# Reshaping a minibinder against a MoaD/ThiS family protein

The surface this binder covers is a patch of hydrophobic strand residues, bordered by a short helix and by loops with exposed backbone. It belongs to a MoaD/ThiS family protein from the TACK group of archaea. Every structure and binding effect described here was computed, not measured.

Target sequence: MIKVRFLGHLAAQFKEEMEFPEDKISVEGLLNRLNLREGPKITRANTLILVNGVEVSALKGDKTEVKAGDLITLIPISHGG

Starting minibinder, 74 residues: MSEEELEVLEKLELYFKKHMEKFEKAGDKELYEILKKSYEVIKEGFKEGRLGREDVLEKARRTIRRIYELFEQN

The two are predicted to dock like this:
């Protein structure tokens, strides 16, 4: 299972933590899955994305591959916090 | 390790240390830890030959920019 932790308003929109059954998926693929819901889109521009505590720019950005056992953390970025 | 490679590692360390000190002084432990872990991944990739000089510098710049975007909202 791939775990996704949601902070801020994302925790209210989804829940604090979700699990996905894929053995592996790209960060971009994961965001596409999450964005199938109605409402504001989760993007690299409005969200800080961590894989096991590492910001994805230090990895491969959108092409970063996440695997079963990884923890992805999504932290909304707003200008009024 | 070549002199060029040592210069890359020194530049990477000095760049990250500058920003880690800023978050430490601001008391932002979460941002400090994200920066530290990201630095360690970039450094390891370079030392193991997975990342070239330009990749290291680009990843460092982008990581720090993203972390500052979060810092500025707080």
């Amino acid at each position: 299972m791939i775990k996704v932790r949601f902070l801020g308003h994302l925790a209210a929109q989804f829940k604090e933590e979700m699990e996905f059954p894929e053995d592996k998926i790209s960060v971009e693929g994961l965001l596409n899955r999450l964005n199938l819901r109605e409402g504001p889109k989760i993007t690299r521009a409005n969200t800080l994305i961590l894989v096991n505590g590492v910001e994805v720019s230090a990895l491969k950005g959108d092409k970063t591959e996440v695997k079963a056992g990884d923890l992805i953390t999504l932290i909304p970025i707003s200008h009024g916090g | 390790m070549s002199e060029e490679e040592l210069e890359v590692l020194e530049k990477l360390e000095l760049y990250f240390k500058k920003h880690m000190e800023k978050f430490e002084k601001a008391g932002d432990k979460e941002l400090y830890e994200i920066l530290k872990k990201s630095y360690e991944v970039i450094k390891e990739g370079f030392k193991e030959g997975r990342l070239g000089r330009e990749d290291v510098l680009e990843k460092a710049r982008r990581t720090i920019r993203r972390i500052y975007e979060l810092f500025e909202q707080n």

Binder helix 2 lay along target L50, G53, V54, E55 and A58. Helix 3 ran from target A58 and L59, past R44 and T47, to the stretch from I75 to S78. Each trial altered the baseline, meaning the best design so far, and all changes were in the binder.

## Trial 1: R66D

Binder R66, in helix 3, hydrogen-bonded to the backbone of target R44 and T47 and rested against E55, though it sat near R44's positive charge. Where R66D was made, predicted affinity slipped.

The aspartate formed a salt bridge with target R44 and a hydrogen bond to S57, but lay against negatively charged E55. The arginine's backbone bonds vanished, as did binder Q73's contacts with target P76 through S78. Those losses probably outweighed the new charge pair.

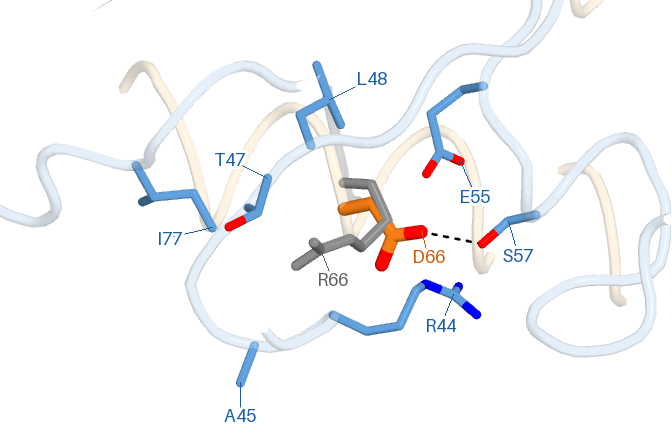
R66D near target R44, T47, E55 and S57, with the old side chain gray, the new one orange and target residues blue. Here and below, any dashes link polar atoms that lie close in one sampled model; only those that persist from model to model count as bonds in the text.

## Trial 2: I34P/T63K

Binder I34, in helix 2, touched target L50, while T63, in helix 3, hydrogen-bonded to the backbone of target A58. Modelled against the target, the variant showed a large loss in affinity.

No reliable binding arrangement emerged. Proline may have disrupted helix 2, although the lysine could also have contributed.

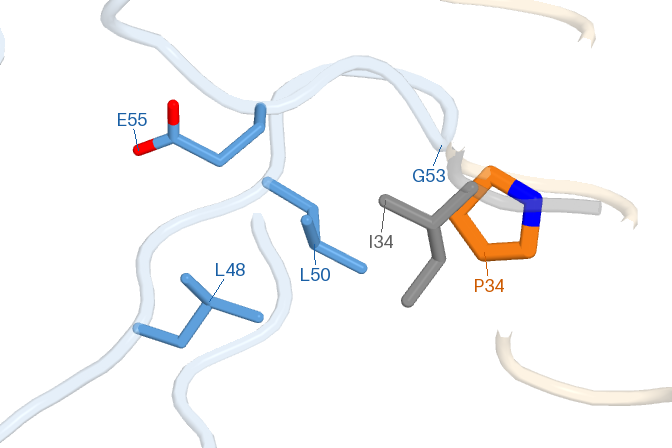
I34P near target L48, L50, G53 and E55, with the variant laid onto the baseline's pose.

## Trial 3: E30F

Binder E30, in helix 2, only grazed target L7. The E30F variant was predicted to bind more strongly than the baseline, and the change was kept.

The phenylalanine settled against target I75. Replacing a charge with an aromatic ring probably extended the hydrophobic interface.

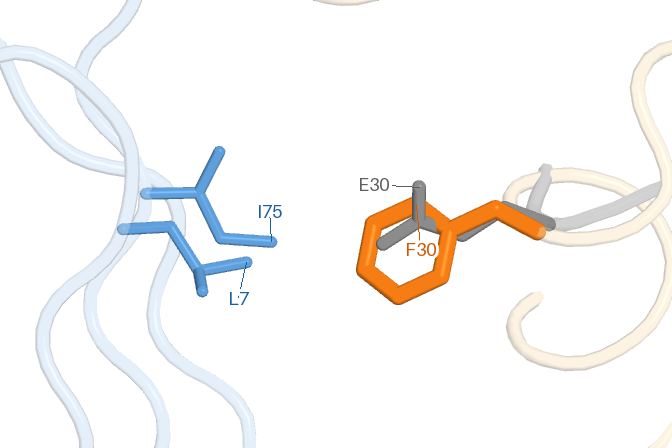
E30F beside target L7 and I75.

## Trial 4: I34V

Binder I34 leaned on target L50. With I34V, computed affinity was roughly preserved, and the baseline stood.

Valine still reached target L50, while binder F30 gained contact with that residue and binder L70 with target L48. These neighbours may have compensated for the smaller side chain.

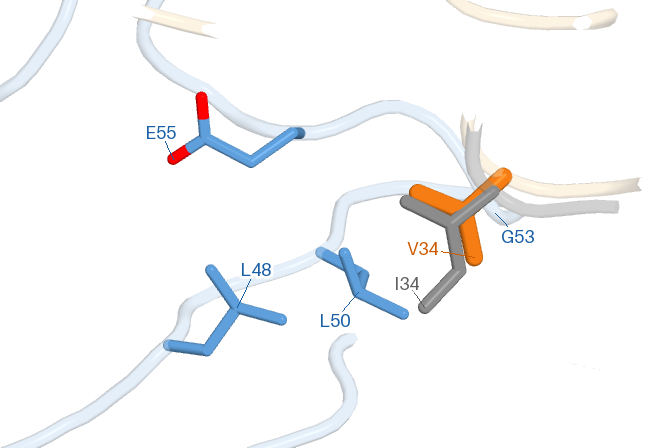
I34V beside target L48, L50, G53 and E55.

## Trial 5: V41A

Binder V41, in helix 2, lay against target V54. The V41A variant showed essentially no change in predicted affinity and was not kept.

Alanine also touched target V54, suggesting that this spot needs little bulk.

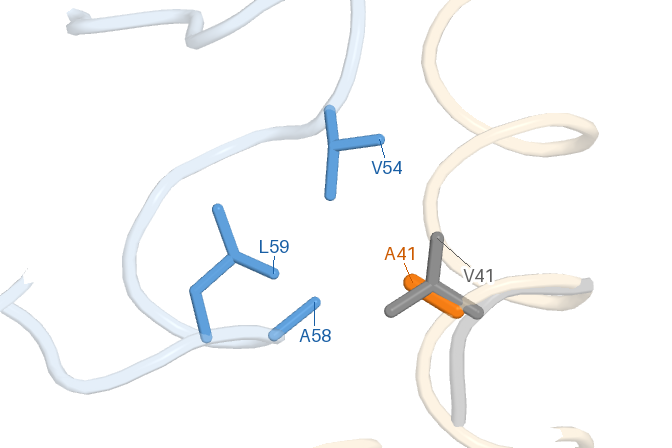
V41A near target V54, A58 and L59.

## Trial 6: R66L

Binder R66 held the backbone of target R44 and T47 and lay along E55. The R66L variant was expected to bind less strongly than the baseline.

Leucine found target L48, and new hydrogen bonds joined binder K59 to target S57 and binder T63 to target E55. These apparently could not replace the arginine's backbone bonds, which a hydrocarbon side chain cannot make.

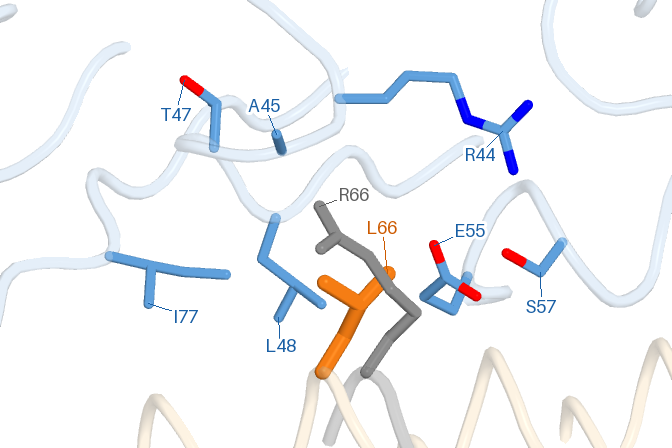
R66L among target R44, T47, L48 and E55.

## Trial 7: R66A

This change cut back the same arginine, which reached target R44, T47 and E55. With alanine there, predicted affinity fell sharply.

The binder could not be placed with confidence. A likely reason is that alanine offers neither hydrogen bonds nor leucine's partial substitute of packing.

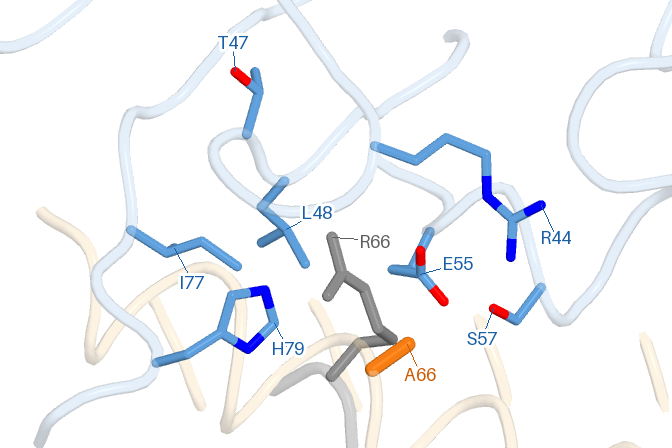
R66A near target R44, T47 and E55, with the variant laid onto the baseline's pose.

## Trial 8: I67F

Binder I67, in helix 3, made only glancing contact with target L48. For I67F, the computed result was a large loss in affinity.

The ring met target E55, while binder L70 lost target I75 and binder Q73 lost its packing against target I77. The extra bulk may have pushed that end of helix 3 out of position.

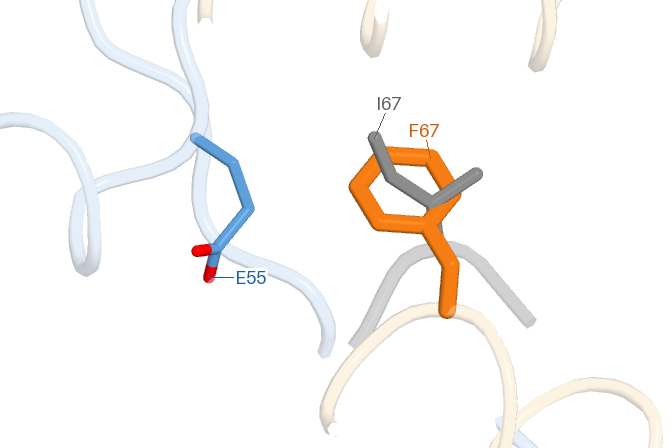
I67F beside target E55.

## Trial 9: I67V

The same isoleucine, at the edge of target L48, became valine. This variant was predicted to bind more strongly and became the baseline, carrying E30F/I67V.

Valine also only brushed target L48, so direct contacts do not explain the gain. A smaller residue may simply fit a tight space better.

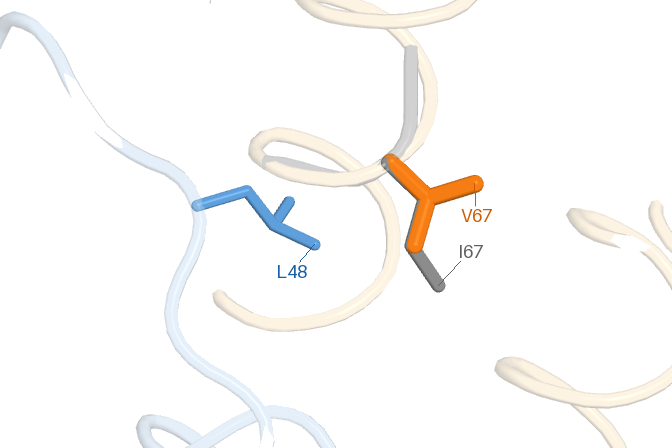
I67V beside target L48.

## Trial 10: E7K

Binder E7, in helix 1, had no consistent contact with the target. Where its charge was reversed, modelled affinity held about level, and the baseline stayed.

Lysine found no steady partner either, as expected away from the interface.

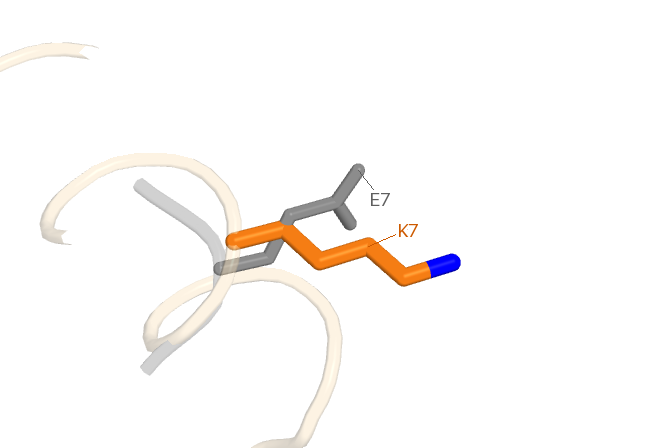
E7K, with no target residue close enough to draw.

## Trial 11: I34V/L70F

Binder I34 touched target L50, and L70, in helix 3, covered target I75 and I77. The pair brought no real change in predicted affinity and was not adopted.

Both new residues kept those contacts, and F70 added target L48. Binder F30 reached target L50 and binder N74 bonded to target P76's backbone, but binder Q73 lost its bond to target S78. Position 70 seems to tolerate a larger hydrophobic group.

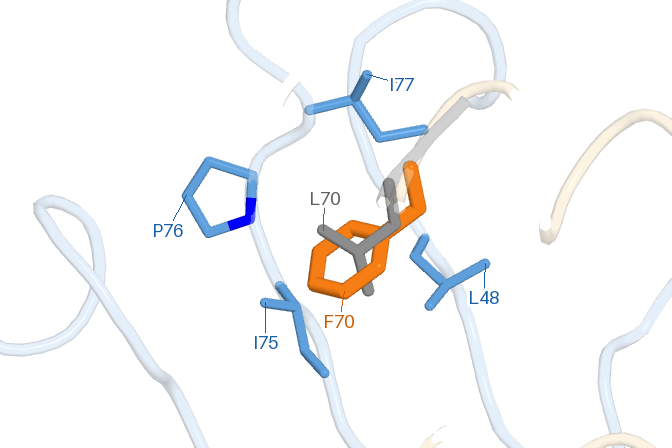
L70F among target L48, I75, P76 and I77.

## Trial 12: L70Q

Binder L70 sat on target I75 and I77. The L70Q variant was predicted to bind far less strongly than the baseline.

No dependable complex emerged. Glutamine is close to leucine in size, so the likely cost was burying a polar amide against hydrophobic side chains.

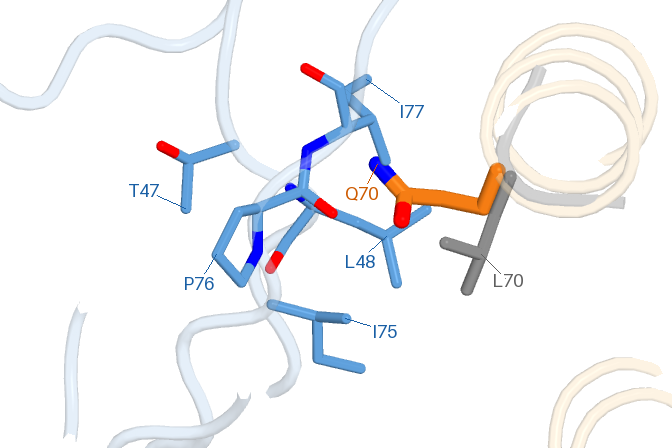
L70Q near target L48, I75 and I77, with the variant laid onto the baseline's pose.

## Trial 13: R66A

R66A came up again, now alongside V67, with binder R66 still bonded to the backbone of target R44 and T47 and touching E55. Computed affinity dropped steeply.

Alanine made no lasting target contact. The valine next door had apparently not eased the reliance on position 66.

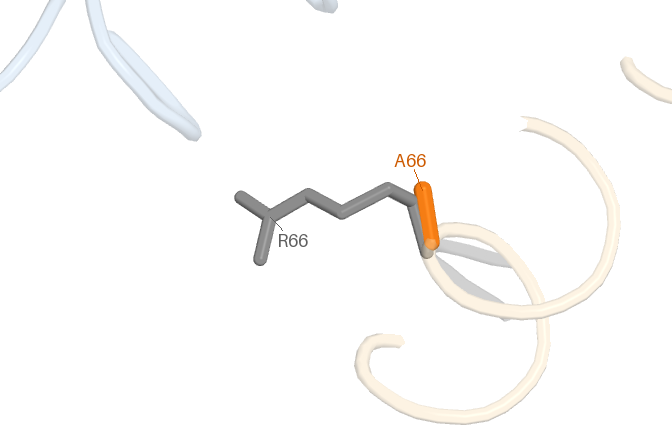
R66A with the old binder laid onto the new pose and no target residue close enough to draw.

## Trial 14: K37Q/E69P

Binder K37, in helix 2, lay over target G53, and E69, in helix 3, skimmed target I77. Modelling gave this variant a large loss in affinity.

Its position on the target was uncertain. Proline in helix 3 is a plausible cause, since it lacks the backbone hydrogen-bond donor a helix uses, but neither change was tested alone.

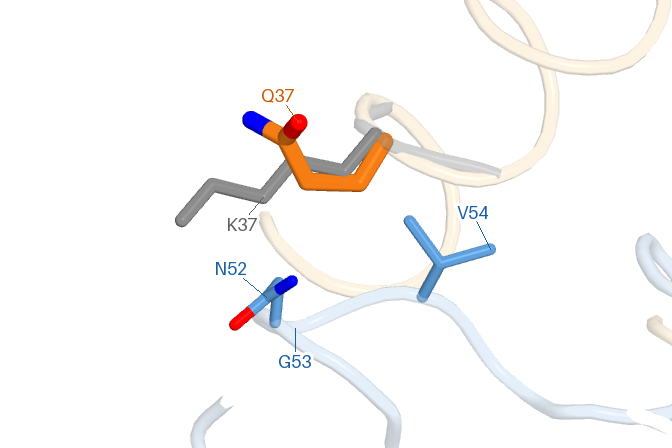
K37Q near target N52, G53 and V54, with the variant laid onto the baseline's pose.

## Trial 15: T63V/E69K

Binder T63 hydrogen-bonded to target A58's backbone, while binder E69 scarcely reached target I77. The variant was expected to bind more strongly than the baseline, and both changes were carried forward.

V63 nestled against target S57 and A58, K69 lay against target I77, and binder K59 gained a bond to target S57's backbone. Better packing probably outweighed the lost threonine bond, though the credit cannot be divided between the changes.

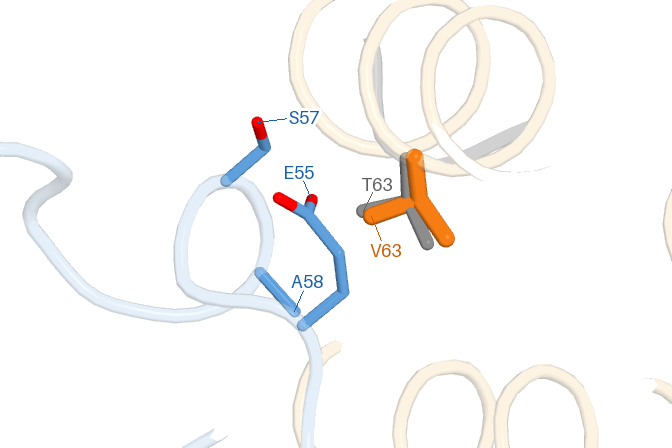
T63V beside target E55, S57 and A58.

## Trial 16: K69A/L70T

Binder K69 touched target I77, and binder L70 spanned target L48, I75 and I77. With both replaced, predicted affinity declined.

Alanine still met target I77, and threonine kept target L48 and I77 but lost I75. A shorter, more polar residue probably covers this hydrophobic patch less well, although either change could have contributed.

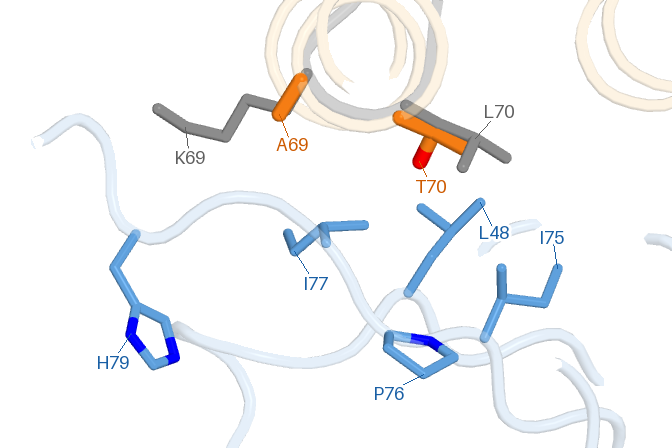
K69A/L70T near target L48, I75 and I77.

## Trial 17: K69A

Here only binder K69, resting on target I77, was replaced. The variant showed about the same computed affinity and was not kept.

Alanine hardly reached target I77, so that contact seems dispensable. This points to L70T as the main cost in trial 16, and suggests that trial 15's gain did not require lysine itself.

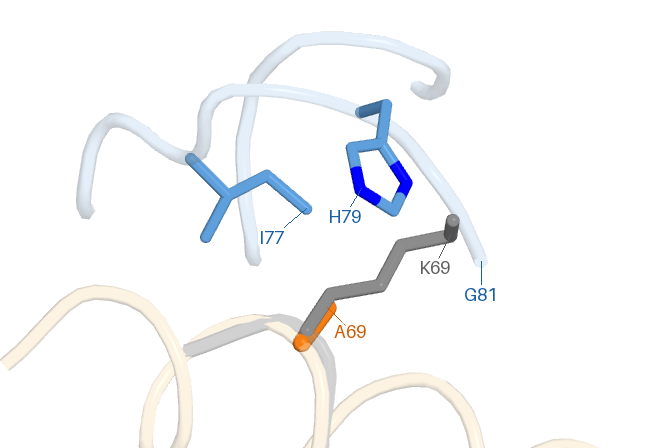
K69A near target I77, H79 and G81.

## Trial 18: I34V/R66K

Binder I34 contacted target L50, while binder R66 bonded to the backbone of target R44 and T47 and touched E55. The variant was predicted to bind about as strongly as the baseline, which stayed in place.

Lysine lost target T47 but kept the R44 bond and E55 contact. Binder F30 joined V34 on target L50, and binder V63 reached target E55. Unlike aspartate, leucine or alanine, lysine is a long, positive hydrogen-bond donor, which may explain why it could stand in.

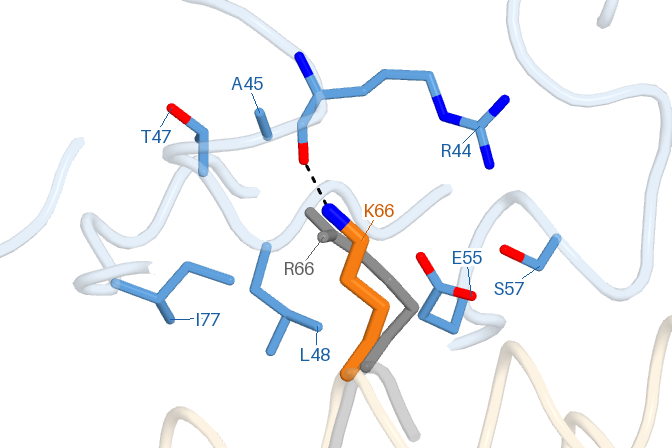
R66K among target R44, T47 and E55.

## Trial 19: I34V/V41A

Binder I34 sat against target L50, and binder V41 against target V54 and A58. Where both were trimmed, modelled affinity was largely preserved, and neither change was kept.

V34 held on to target L50, again joined by binder F30, while A41 only grazed target V54, A58 and L59. Helix 2 appears to tolerate smaller side chains at both positions.

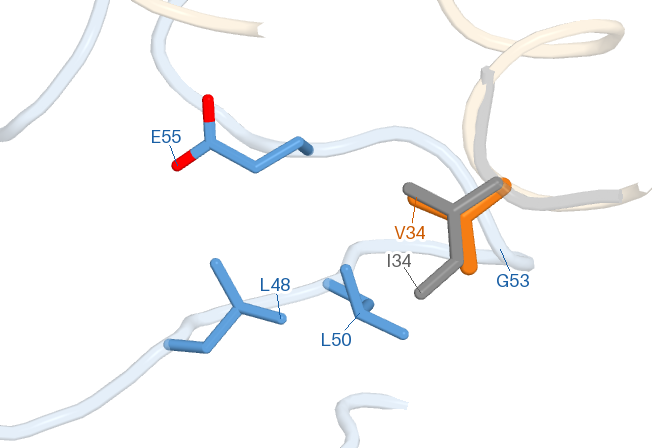
I34V near target L48, L50, G53 and E55.

## What this target wants from a binder

The best design came from trial 15. It carried E30F/T63V/I67V/E69K and was predicted to bind far more strongly than the start.

Final sequence: MSEEELEVLEKLELYFKKHMEKFEKAGDKFLYEILKKSYEVIKEGFKEGRLGREDVLEKARRVIRRVYKLFEQN

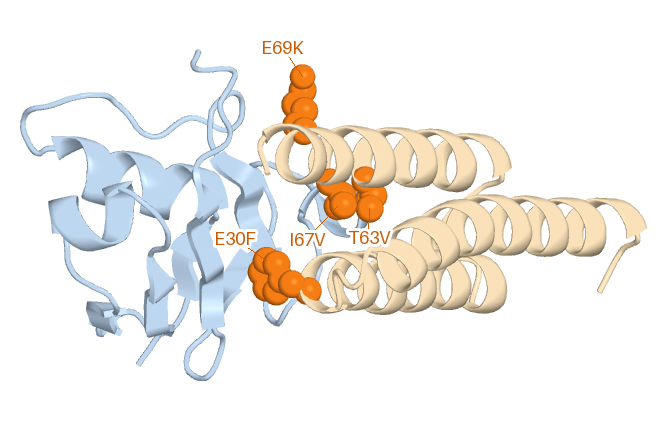
The final complex, with the target pale blue, the binder pale orange and side chains that differ from the start as orange spheres.

The predictions favor an interface anchored by binder positions 66 and 70. Position 66 calls for a long, positive donor that reaches the backbone around target R44, despite the like charge nearby: arginine, or lysine as tested alongside I34V. Position 70 calls for a sizeable hydrophobic residue over target L48, I75 and I77.

Around these anchors, the predictions favor phenylalanine at binder position 30 against target I75, a compact valine at 67, and T63V/E69K taken together. Binder S38, K59 and Q73 supplied further bonds to the target's backbone, though none was varied. Valine at binder position 34, alanine at 41 or 69, and lysine at 7 made little predicted difference.

The changes to avoid are acidic or nonpolar residues at 66, polar ones at 70, a bulky ring at 67 and, probably, proline within either binding helix.